# Mutating a minibinder against a Nif11 domain-containing protein

The target was a Nif11 domain-containing protein from Cyanophyceae.

Target sequence: MLSKSVRAFNDRVAASVELQTKLRAVTSPIDFLALAKSEGLDLSGEDFQMMVQEAYQQWLERLDPKMREFFSRVRSTKELDDRLKVCQSSTDAIALARECGVELSEDDLQQAAMVAEAIPGFSFEKLWFRRLGSID

Starting binder: SIREKLKNALDFAKKLSKLEDLDFLESYRDDAKEYLNNLKKEIEKLEEDREELLKENDRYFKEVMGLFDEAIKKRSQ

Folding the sequences together gives this model.
Amino acid sequence: MLSKSVRAFNDRVAASVELQTKLRAVTSPIDFLALAKSEGLDLSGEDFQMMVQEAYQQWLERLDPKMREFFSRVRSTKELDDRLKVCQSSTDAIALARECGVELSEDDLQQAAMVAEAIPGFSFEKLWFRRLGSID
Amino acid sequence: SIREKLKNALDFAKKLSKLEDLDFLESYRDDAKEYLNNLKKEIEKLEEDREELLKENDRYFKEVMGLFDEAIKKRSQ
């Protein structure tokens, strides 16, 4: 359950094009925490961890079953999660999925990326898809 | 500023190193490592830029002084 302060911050993000622009420029959790603090949200490590876990769960629940099963499996296995994190392109992600017995397309990844972008606030899923070039 | 980013990385580490889960600790350690390595590259670029600007300053210094020295030489005869 996200705190009232985090929910208020996310509501302000939804209402502010300037803040949305700053958040899209964030490429690390370090920069996010600094931005949030400058906006009046000084997160503890536990609050930050809860926020990113909630964003992951919301994203995961909104995926179609194939994508949900793939990401749930990969993120729950240390070796696979480490390999997912270092993907540099959609080709890398598709190859990893194939090793797991899952056939992914670029369209599948673009749809999953759009789901991530529709959830307000910070998430590692947004950063990951942006690095792959799945969304602008 | 780079100093501010360094302080932010330390603040991040102070907050996230309190977590109990080893996998999260390792992941956040990797995030901090990448961030600090990128800052190091920024610092190295500033050093290169400094050297280029100093060379450029020396070149303009010579040309500027040369214009005035030539004019003074002409008027001192």

Every structure and binding effect described here was computed, not measured.

## Round 1: N8Q and A9I

N8Q and A9I, in the binder's first helix, were predicted to be deleterious. Q8 lay against target A34 as N8 had, and I9 turned a glancing contact with target I30 into real packing. Elsewhere, binder Y35 lost its packing against target D31, so the added bulk may have disturbed a neighboring contact. The starting design remained the parent.

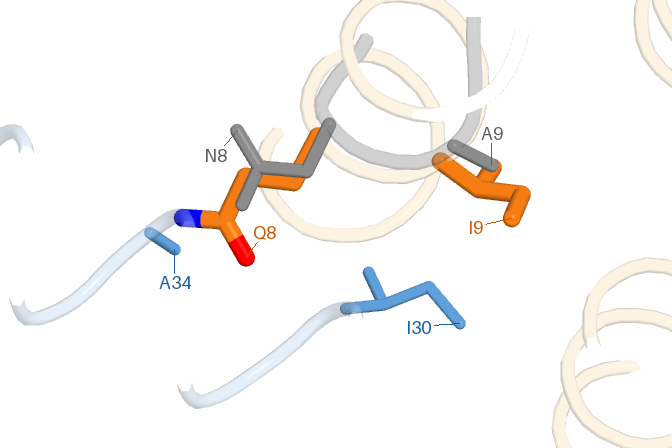
N8Q and A9I beside target I30 and A34, with old side chains in gray, new ones in orange and target residues in blue. These views use one predicted model apiece and draw its polar contacts as dashes; the text counts only contacts that most of the models share.

## Round 2: K15V and L16W

Predicted binding was essentially unchanged by K15V and L16W, also in helix 1. Valine gave up the lysine's salt bridge to target D42 and hydrogen bond to the L43 backbone, and binder Y28 lost hold of target Q49. W16 kept the contacts with target G45 and F48 and added L33, perhaps offsetting those losses. The parent was retained.

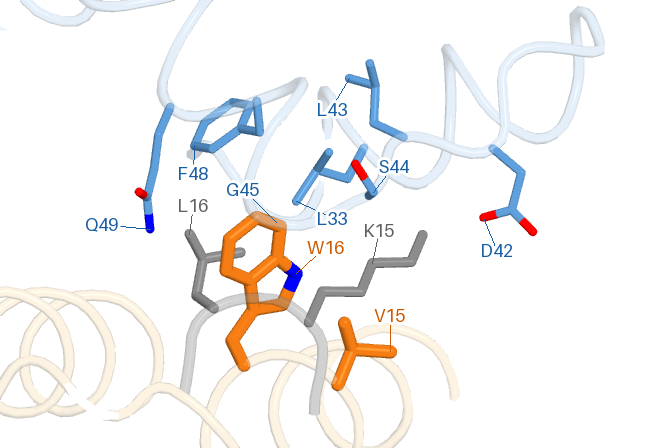
L16W and K15V with target L33, D42, L43, G45, F48 and Q49.

## Round 3: F12I and K18R

The calculation strongly disfavored F12I with K18R, and both were discarded. In the parent, F12 projected from helix 1 onto the nonpolar target residues P29, I30 and L33, whereas K18 had no lasting contact. Losing the ring was a plausible cause, but the variant could not be placed reliably on the target.

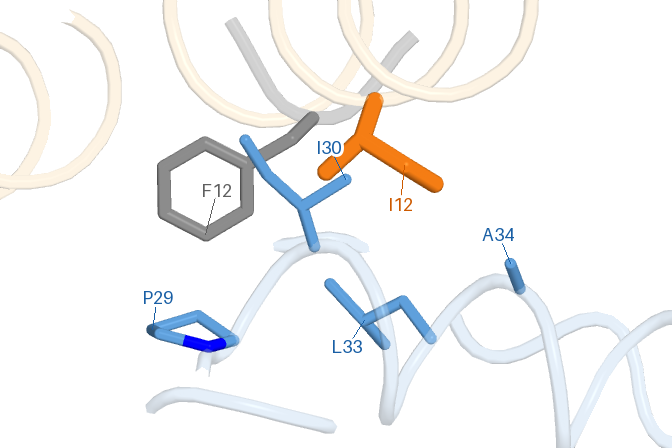
F12I beside target P29, I30, L33 and A34.

## Round 4: N8Y and E26Q

N8Y with E26Q was predicted to be neutral and was not kept. Y8 still rested on target A34. In helix 2, removing the charge of E26 reduced its salt bridge with target K78 to a faint contact, while binder K15 came near the like-charged target K37. The salt bridge appeared dispensable, at least in this pairing.

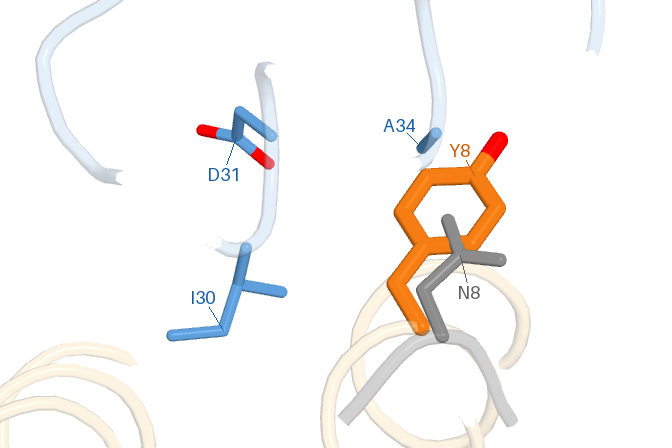
N8Y near target I30, D31 and A34.

## Round 5: L19M and S27G

L19M and S27G were expected to leave affinity about the same, so the parent stood. In the binder's loop, L19 had touched target E46 and Q49, while M19 kept only Q49. Glycine in helix 2 removed the serine's hydrogen bond to target K85. Neither lost contact seemed to contribute much.

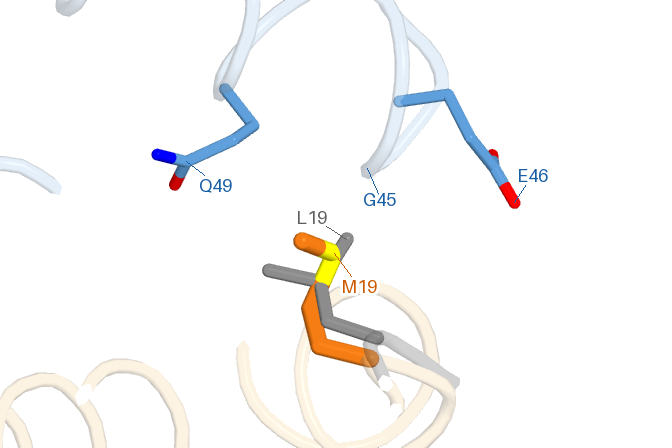
L19M beside target G45, E46 and Q49.

## Round 6: K15I and F24E

Predicted binding was sharply reduced by K15I with F24E, and the pair was rejected. No dependable model of the complex emerged. Isoleucine could not reproduce the lysine's salt bridge to target D42, and glutamate put a charge where a helix 2 ring had covered target Q49. Either change could have mattered.

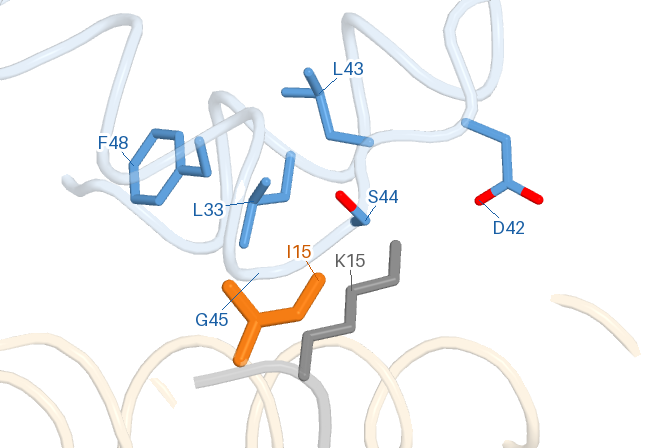
K15I with target L33, D42, L43, S44, G45 and F48.

## Round 7: D23I

The single mutation D23I, in helix 2, was predicted to be beneficial, and the variant became the parent. D23 had only grazed target K78, and I23 made no consistent contact, so the interface did not explain the gain. Isoleucine generally suits a helix better than aspartate, which offered one possible reason.

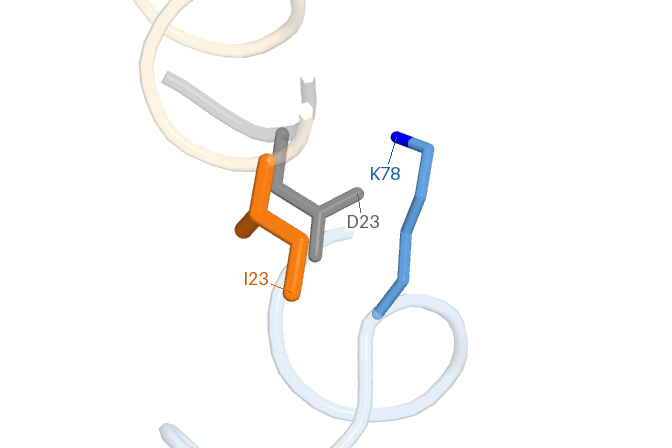
D23I and target K78.

## Round 8: F12W and Y35G

F12W with Y35G was expected to reduce affinity greatly and was dropped. Its placement on the target was uncertain. In the parent's second helix, Y35 had lain across target S28, I30 and D31 and hydrogen-bonded to D31. Glycine removed that side chain and may have loosened the helix, while tryptophan may have crowded the site of binder F12.

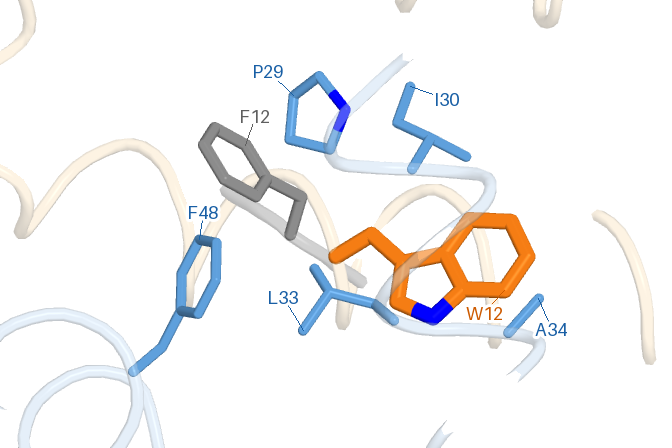
F12W among target P29, I30, L33, A34 and F48.

## Round 9: N8V and K15I

N8V and K15I together were predicted to be highly deleterious, and the parent was kept. V8 reached target L33 as well as A34, but I15 traded the polar bonds to target D42 and L43 for contact with G45. The binder shifted, separating its L16, L19 and F24 from target G45, E46 and Q49, respectively. K15 may have helped position the binder, although its loss had been tolerated alongside L16W.

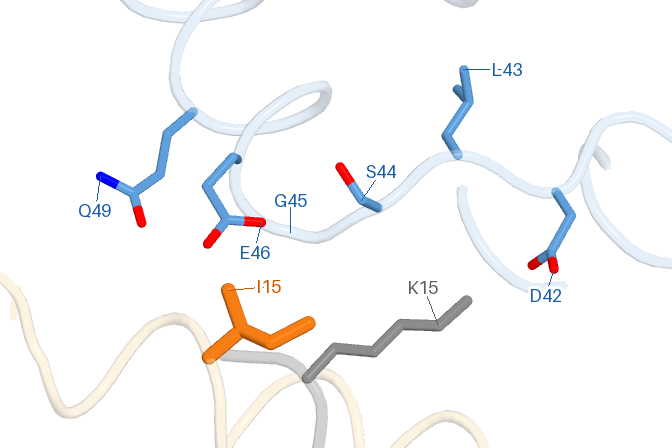
K15I near target D42, L43, S44, G45, E46 and Q49.

## Round 10: F24Q and E26Y

The helix 2 pair F24Q and E26Y was heavily disfavored by the calculation and set aside. It replaced both the ring against target Q49 and the carboxylate paired with target K78. Without a trustworthy bound structure, the new side chains' contacts remained unknown.

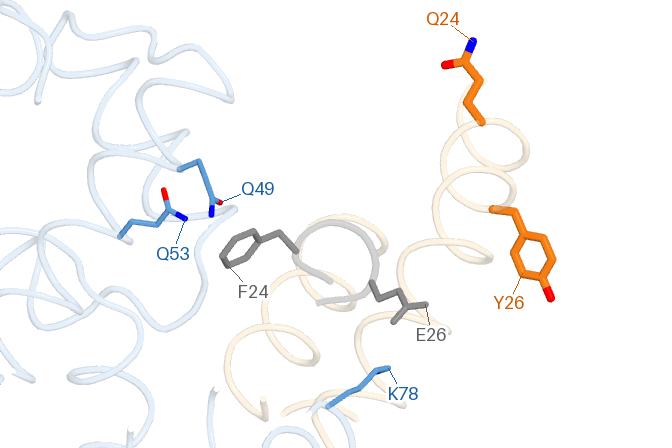
E26Y and F24Q, overlaid on the parent's pose, with target Q49, Q53 and K78.

## Round 11: L16M and D49G

L16M with D49G was expected to enhance affinity greatly, and both mutations entered the parent. M16 contacted target G45 and F48, just as leucine had. Binder position 49, in a loop, had no stable target contact before or after. Flexible methionine may have fitted the surface more closely, or glycine may have relaxed the loop, but the contacts did not account for the gain.

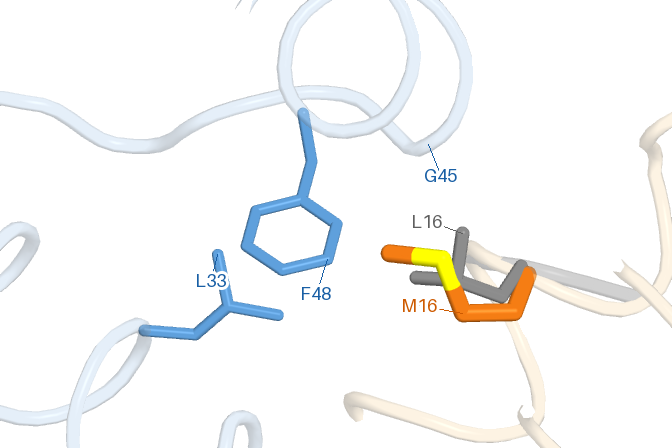
L16M beside target L33, G45 and F48.

## Round 12: F24Q and Y35H

The calculation was indifferent to F24Q with Y35H, so neither was adopted. Q24 preserved the packing against target Q49. H35 kept target I30 but lost S28 and D31, including the hydrogen bond. This suggested that a ring against I30 could suffice, and that position 24 need not be aromatic in this parent.

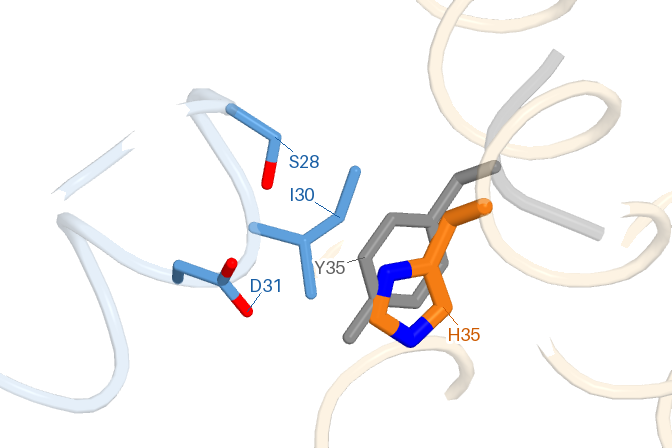
Y35H with target S28, I30 and D31.

## Round 13: D31G and Y35T

Predicted binding fell steeply with D31G and Y35T, and the parent stayed. Binder D31 had rested on target P29, one helical turn from binder Y35. The variant had no well-defined binding mode. Smaller side chains at both sites may have uncovered target P29 and I30, and both new residues were relatively poor helix formers.

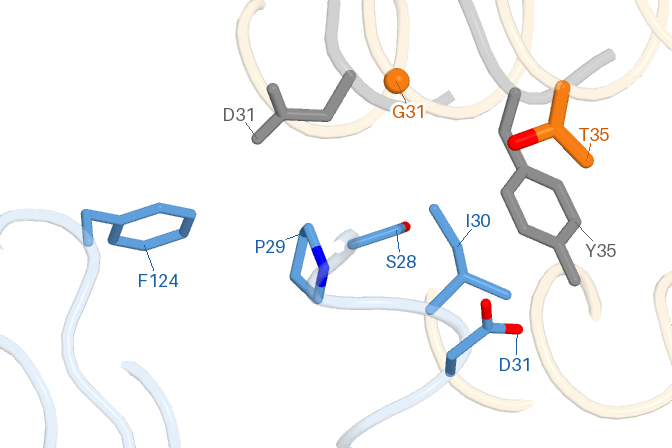
Y35T and D31G, overlaid on the parent's pose, with target S28, P29, I30, D31 and F124.

## Round 14: N8M and M16S

N8M with M16S was predicted to be severely deleterious and was not carried forward. In this parent, N8 only brushed target I30 and A34, whereas M16 covered G45 and F48. A short, polar serine probably could not replace that packing, though the modelled complex was too uncertain to confirm this.

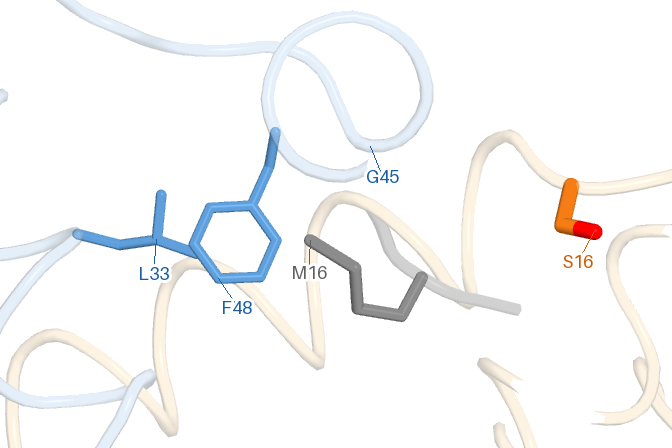
M16S, overlaid on the parent's pose, with target L33, G45 and F48.

## Round 15: F12L and Y35N

The calculation strongly disfavored F12L with Y35N, leaving the parent in place. The two original rings had both contacted target I30, with F12 also covering P29 and L33. Their smaller replacements may have buried too little of this surface, but no convincing bound arrangement was found.

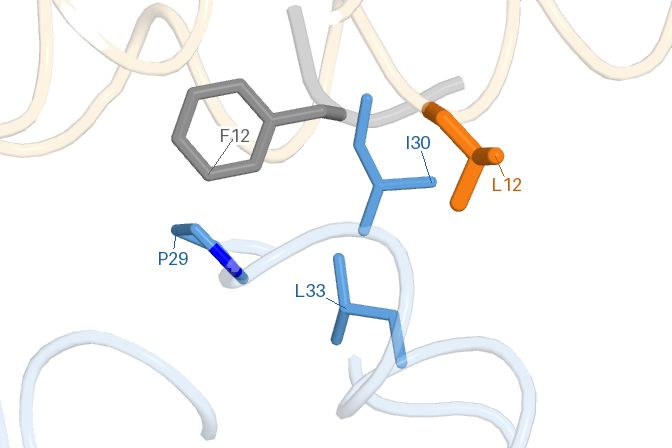
F12L beside target P29, I30 and L33.

## Round 16: I23D and D31W

Predicted binding was improved by I23D with D31W, making this variant the parent. Where binder D31 had met only target P29, W31 spread across S28, P29, F124 and L127. The restored D23 again grazed target K78. Binder L19 lost target Q49, binder S27 lost its bond to target K85, and a like-charge approach between binder D30 and target D82 disappeared. Extra nonpolar burial was a plausible explanation, although D31W was never tried alone.

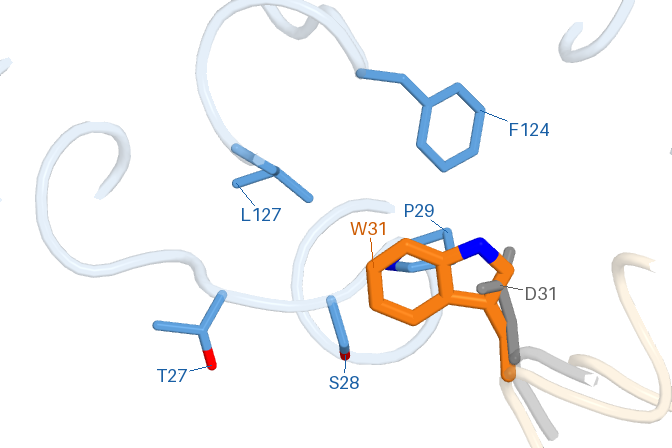
D31W with target T27, S28, P29, F124 and L127.

## Round 17: Y28S and Y35W

Y28S with Y35W was predicted to be neutral and was not retained. Serine lost all of the helix 2 tyrosine's contacts with target F48, Q49 and F124. W35 kept target I30 and D31, but not S28 or the hydrogen bond. Other binder residues may have compensated: L19 met target Q49, D21 hydrogen-bonded to it, and F24 reached target F48.

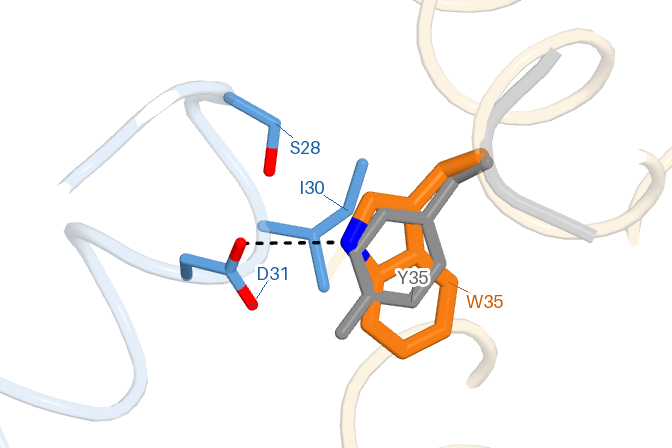
Y35W beside target S28, I30 and D31.

## The final design and what the target wants

The best design came from round 16. It carried L16M, D31W and D49G, and its predicted binding was greatly improved over the start, with a confidently modelled interface.

Final binder: SIREKLKNALDFAKKMSKLEDLDFLESYRDWAKEYLNNLKKEIEKLEEGREELLKENDRYFKEVMGLFDEAIKKRSQ

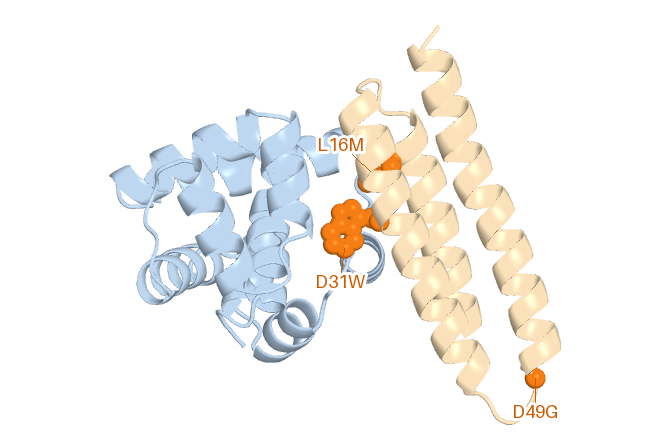
The final complex, with the target in pale blue, the binder in pale orange and side chains that differ from the start as orange spheres.

The predictions favored aromatic cover around target P29 and I30. That meant phenylalanine at binder position 12, reaching target L33; tryptophan at 31, reaching target F124 and L127; and a ring at 35, where histidine and tryptophan were tolerated in place of tyrosine. They also favored a sizable nonpolar residue at 16, such as methionine, against target G45 and F48, and lysine at 15 to engage target D42 and the L43 backbone.

Binder F24 and Y28 covered target Q49, although each could be replaced in one combination. Positions 8, 19, 26 and 27 also tolerated some substitutions.

The calculations argued against replacing F12, removing the ring at 35, or introducing serine at 16, isoleucine at 15 or glutamate at 24. All of these warnings came from paired mutations, so the role of each individual position remained an inference.